A binding site that mixes carboxylates with aromatic and aliphatic side chains poses an awkward chemical problem: a partner has to cover the greasy parts while compensating any charged group it pulls out of water. The site here was on a bacterial SRPBCC domain-containing protein, and the partner was a 73-residue helical minibinder. Every structure and binding effect below came from computation, and none was measured.

Target sequence: MLKVADQISINAPIHKIWDILTNPKFIKEWDDIPENNSGEFLRLNSVIEWEGHAKMVVTEFDELKTLKLNLFLPKAKLDPSEYDVSYQYTLTQNENIVLKFEIGDFSPLPNAEDYHESTIEWLETAKVKIKELAES

Starting binder: SAHELRREVRRKIEEIADEQKLFLRYLFFALYSGGMSDFRRALSSSPENAAKADRFFAENRELLEKFEAARAQ

Each mutant was built on the reference, meaning the best design up to that point. The first reference was the starting binder, which could not be placed reliably on the target.

Variant F29->V, in binder helix 2, behaved as a compromised binder in the predictions. Valine removed an aromatic ring, but neither version had a trustworthy pose, so no particular contact could be blamed.

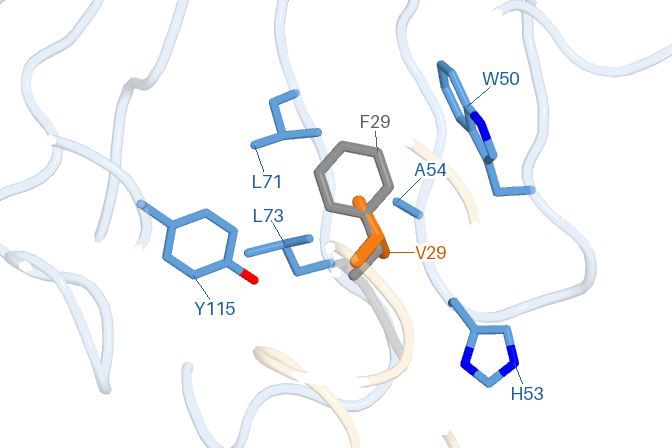
F29->V near target W50, H53, L71 and Y115, with the old side chain gray, the new one orange and target residues blue. The close-ups each come from a single predicted structure, whose polar contacts are dashed; only those that persist from model to model count as bonds in the text.

S33->D with F67->V vs. the reference: predicted weaker. This added a charge to helix 2 and trimmed a ring from helix 4. The binding mode stayed unresolved, and the two effects could not be separated.

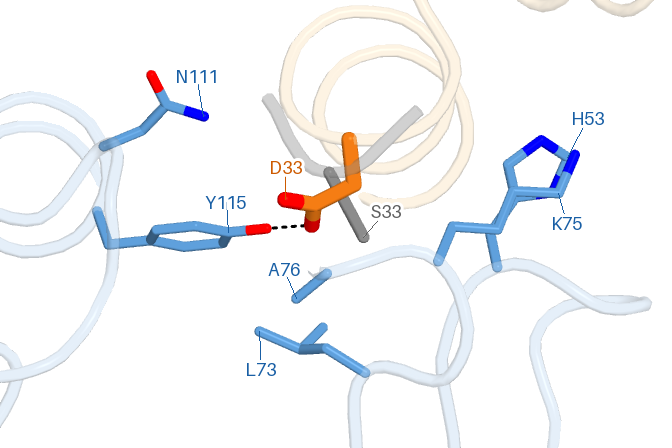
S33->D beside target H53, L73, K75 and Y115.

The F29->E variant looked like a worse binder than the reference in the model. A carboxylate is costly to bury where a phenyl ring is not, but without a settled pose that explanation was only a guess.

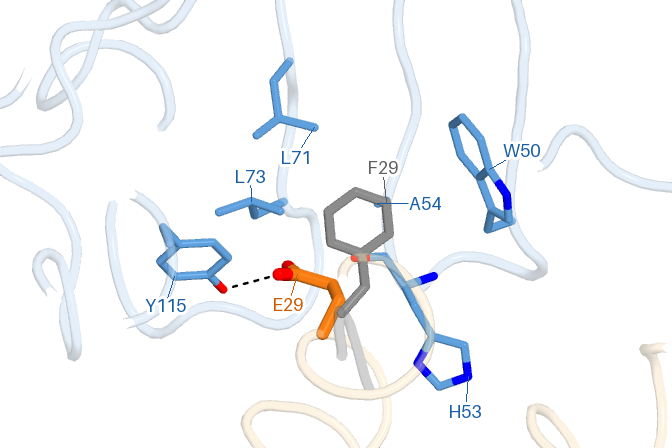
F29->E among target W50, A54, L71 and L73.

The complex with the binder bearing R25->Y was predicted to be looser than the reference complex. Helix 2 traded a positive charge for a phenol, and again there were no dependable contacts to interpret.

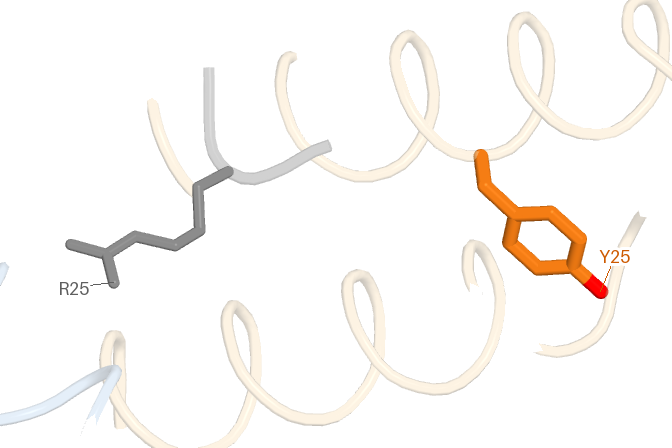
R25->Y, with the old binder laid onto the new pose and no target residue close enough to draw.

Variant R25->F also behaved as a poorer predicted binder and remained unplaced. Since both aromatics fell short, the charge or flexibility of arginine may have mattered.

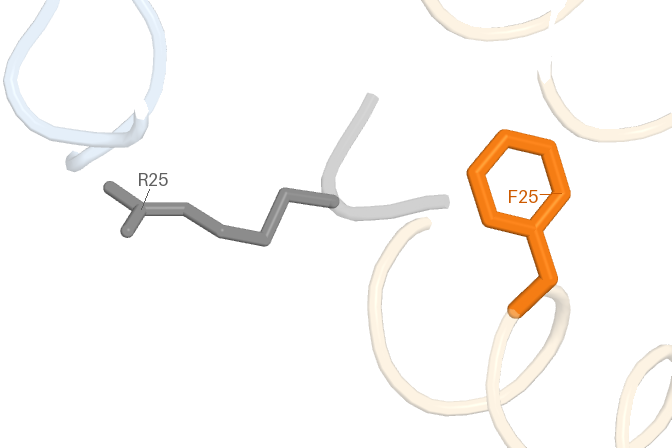
R25->F, with the old binder overlaid on the new pose and no target residue within drawing range.

Y26->K with R41->E vs. the reference: far stronger, as computed. A well-defined pose appeared, with binder K26 in helix 2 forming a salt bridge to target E51 and resting against H53. Binder E41, in helix 3, made no lasting contact. Lysine's reach and charge offered the obvious explanation, but neither mutation was tested alone. The double mutant became the reference.

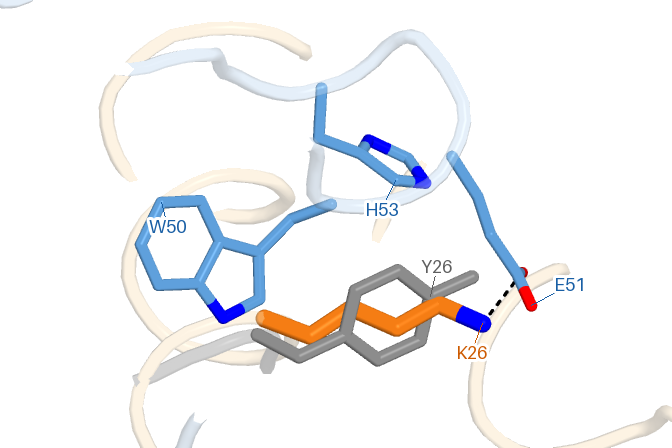
Y26->K next to target W50, E51 and H53.

The F29->W variant looked like a better predicted binder than the reference. The phenylalanine had sat against target W50, H53, A54, L71, L73 and Y115. Tryptophan gave up H53, kept the others and reached M56, so the larger indole probably filled this hydrophobic pocket more completely. Binder K26 also gained packing on target W50, and binder S33 a backbone hydrogen bond to Y115, although binder R25 eased off target D31 and D32. W29 was carried forward.

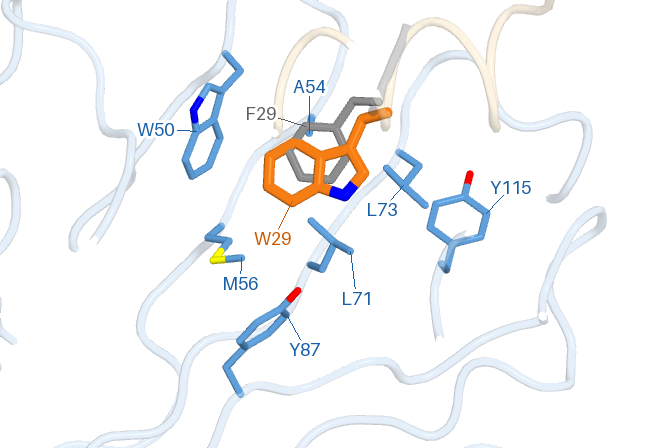
F29->W among target W50, A54, M56, L71, L73, Y87 and Y115.

The complex with the binder bearing R7->D and L24->R was likely looser, going by the model. In helix 1, binder R7 had only grazed target E121, and aspartate put a like charge near it. In helix 2, position 24 lost its backbone hydrogen bond to target D32. Either could have outweighed the packing that binder R25 and Y32 gained.

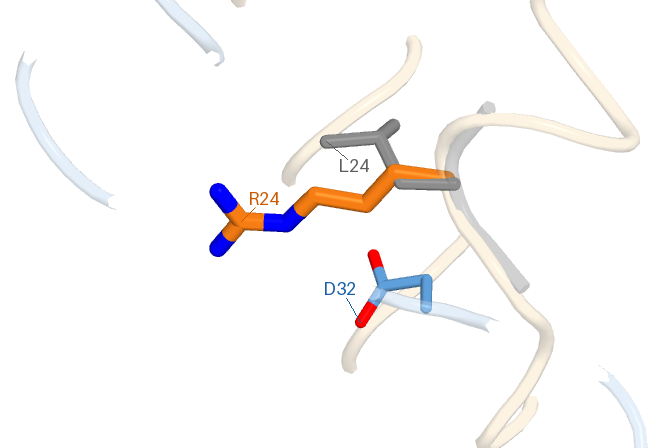
L24->R beside target D32.

Variant S33->Y with R71->L behaved as a severely compromised binder in the calculations. Binder S33 had nestled against target A76 with its backbone bonded to Y115. Tyrosine lost that bond while spreading across L73, K75, A76, P110 and Y115 and hydrogen bonding to the P110 backbone. In helix 4, leucine could not keep R71's hydrogen bond to target N111, and binder H3 also let go of target E117. The broader coverage apparently did not repay these losses.

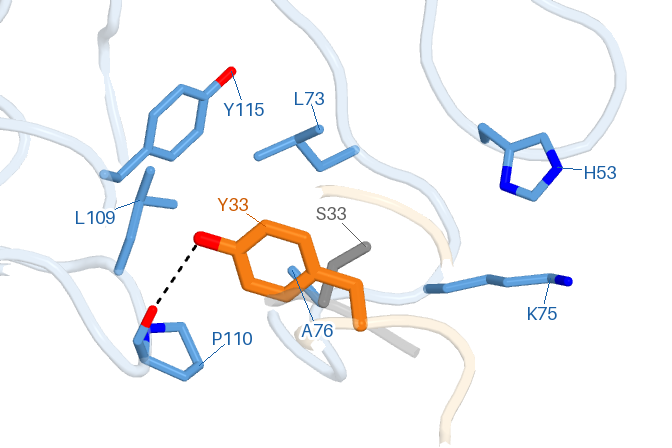
S33->Y with target L73, K75, A76, P110 and Y115.

Y32->Q vs. the reference: predicted much weaker. Binder Y32, in helix 2, had lain on target D114 and Y115 with a backbone hydrogen bond to N111. Glutamine kept these and added hydrogen bonds to D114, Y115 and S118, so the contacts did not explain the drop. Perhaps the ring's flat, rigid surface was worth more than polar bonds that compete with water.

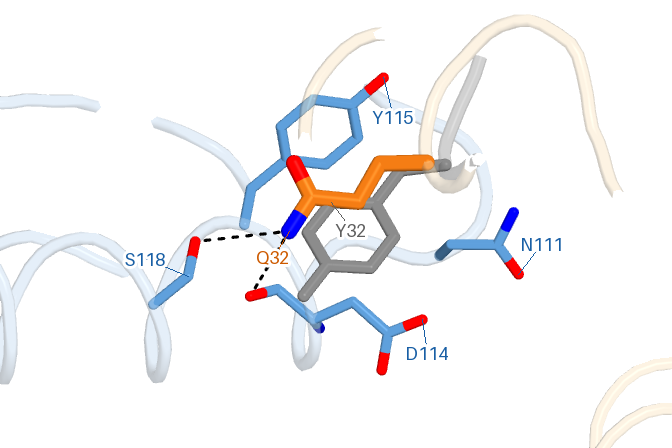
Y32->Q with target N111, D114, Y115 and S118.

The variant with K26->N and S33->V looked like a far worse binder than the reference in the model. The short, neutral asparagine lost the salt bridge to target E51 and the packing on W50 and H53, bonding to the target D32 backbone instead. Valine touched target H53, L73 and K75 but gave up A76 and the Y115 backbone bond. Helix 1 also lost packing, and the blame could not be divided.

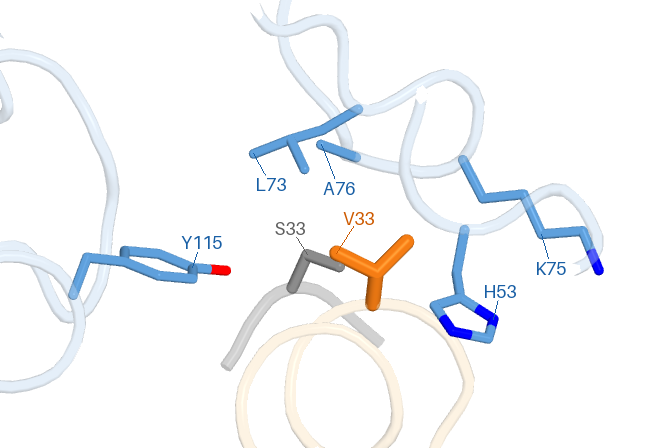
S33->V near target H53, L73, K75, A76 and Y115.

The complex with the binder bearing S33->E was predicted to be much looser. Glutamate leaned on target H53 and L73 and hydrogen bonded to Y115, but serine's A76 contact and backbone bond were gone. Contacts shifted further away too, with binder H3 leaving target E117 and binder F23 meeting W122. This single mutation suggested that position 33 needed to stay small for helix 2 to seat properly, consistent with the other replacements there.

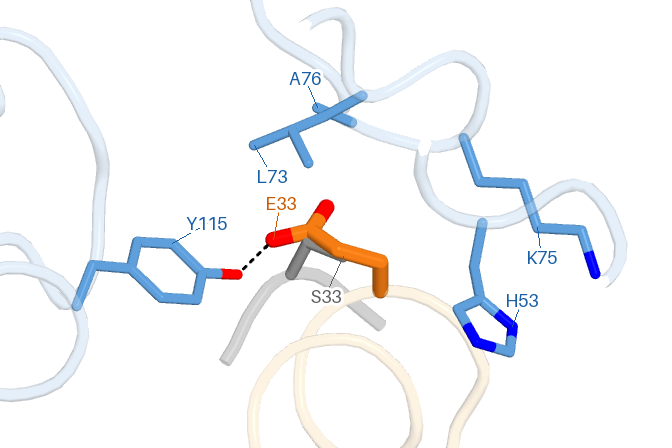
S33->E amid target H53, L73, K75, A76 and Y115.

Variant R6->E with R11->Y behaved as a badly compromised predicted binder. From helix 1, R6 had formed salt bridges with target E113 and E117, and R11 with E121. Neither replacement held a contact, and the pose moved. Reversing one charge and removing another opposite an acidic helix was the likely cause, though their shares were unknown.

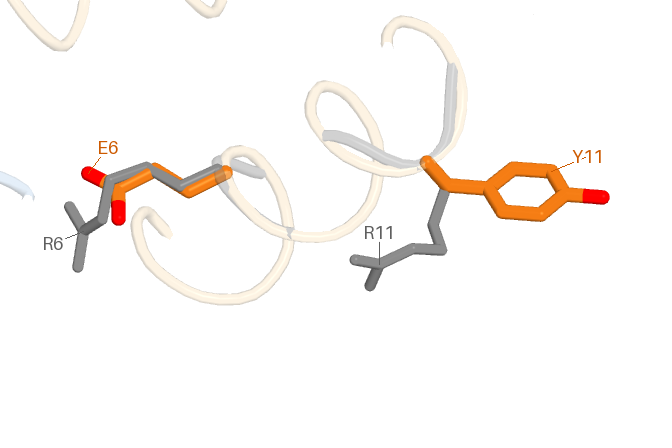
R6->E and R11->Y, with the old binder laid onto the new pose and no target residue near enough to draw.

F23->K vs. the reference: computed to be far weaker. From the binder loop before helix 2, phenylalanine had covered target D32, I33 and P34. Lysine kept only D32, and binder K26 came off target W50. Despite the nearby acids, this spot seemed to need a nonpolar surface for the isoleucine and proline.

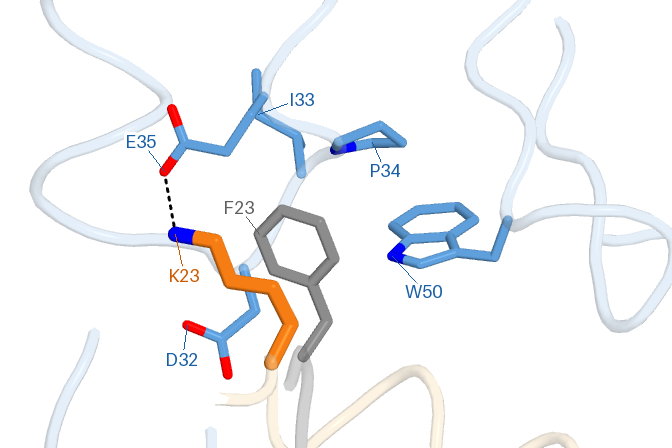
F23->K beside target D32, I33, P34, E35 and W50.

The variant with R11->K and W29->Q looked like a much worse binder in the predictions. Lysine failed to hold the salt bridge to target E121, glutamine retained only A54 from the tryptophan's pocket, and the binder shifted. Vacating the pocket was plausibly the larger cost, but the pair could not establish that.

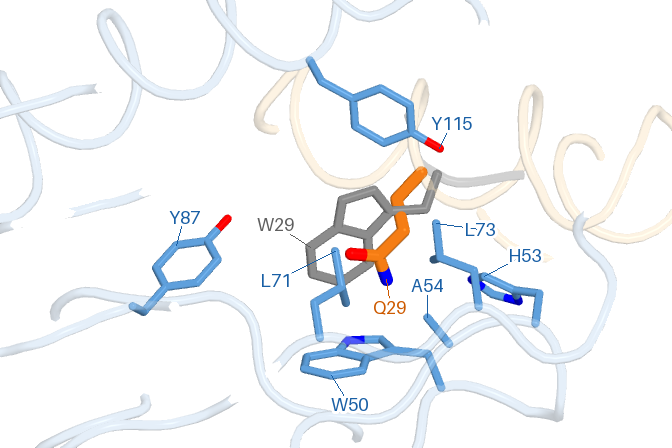
W29->Q with target W50, A54, L71, L73 and Y115.

The complex with the binder bearing H3->R was predicted to be tighter than the reference complex. Histidine, near the start of helix 1, had packed against and hydrogen bonded to target E117, whereas arginine hardly reached it, so the local contacts did not account for the gain. Longer-range attraction to the acidic helix may have helped, as may new packing of binder Y32 on target S118 and binder D38 on K75. This mutant became the reference.

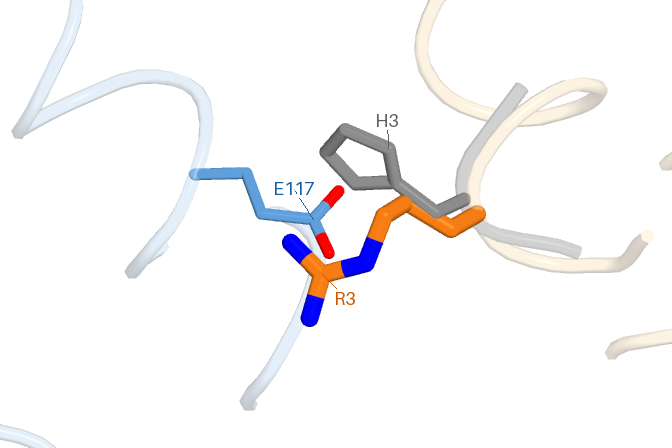
H3->R near target E117.

Variant F67->K behaved as a severely compromised binder in the model. Binder F67, in helix 4, had rested on target D114. Lysine might seem a natural partner for aspartate, yet the mutant had no reliable pose. The ring may have been supporting the binder's own fold as well as the interface.

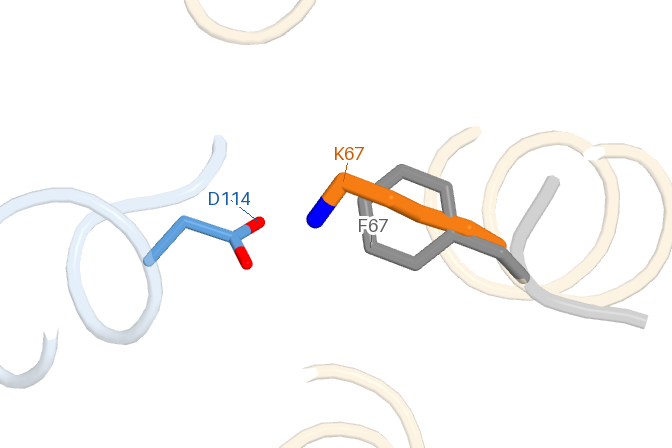
F67->K near target D114, with the variant laid onto the earlier design's pose.

The best design overall carried H3->R, Y26->K, F29->W and R41->E, and was predicted to bind far better than the start, with a well-defined interface.

Final binder: SARELRREVRRKIEEIADEQKLFLRKLFWALYSGGMSDFREALSSSPENAAKADRFFAENRELLEKFEAARAQ

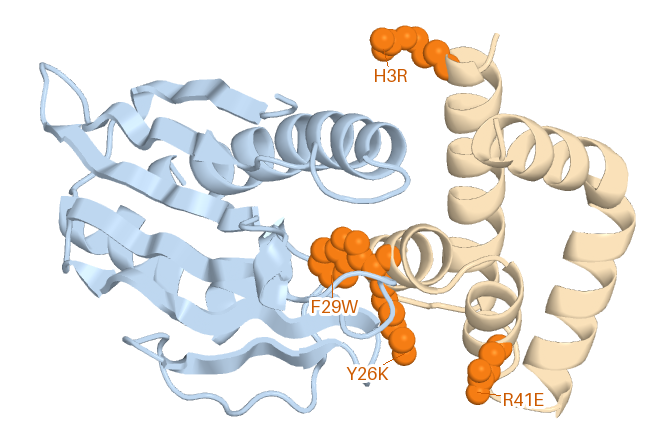
The final complex, with the target pale blue, the binder pale orange and the side chains changed from the start as orange spheres.

For this target, the predictions favored a large aromatic at binder position 29, with tryptophan the best tried, in the pocket of target W50, A54, M56, L71, L73 and Y115. Around it, they favored a small serine at binder 33 and rings at 23, 32 and 67, covering target I33 and P34, Y115, and D114 respectively.

The target's acids were best met by long cationic side chains. In the final model, binder K26 paired with target E51, R25 with D31, and R71 with D114, while binder R6, R10 and R11 lined up along target E113, E117 and E121. Arginine was also preferred to histidine at binder position 3. The predictions argued against acids on that face of helix 1, larger residues at 33, and swapping the interface rings for polar or charged side chains, even where that added hydrogen bonds or put a lysine beside an aspartate.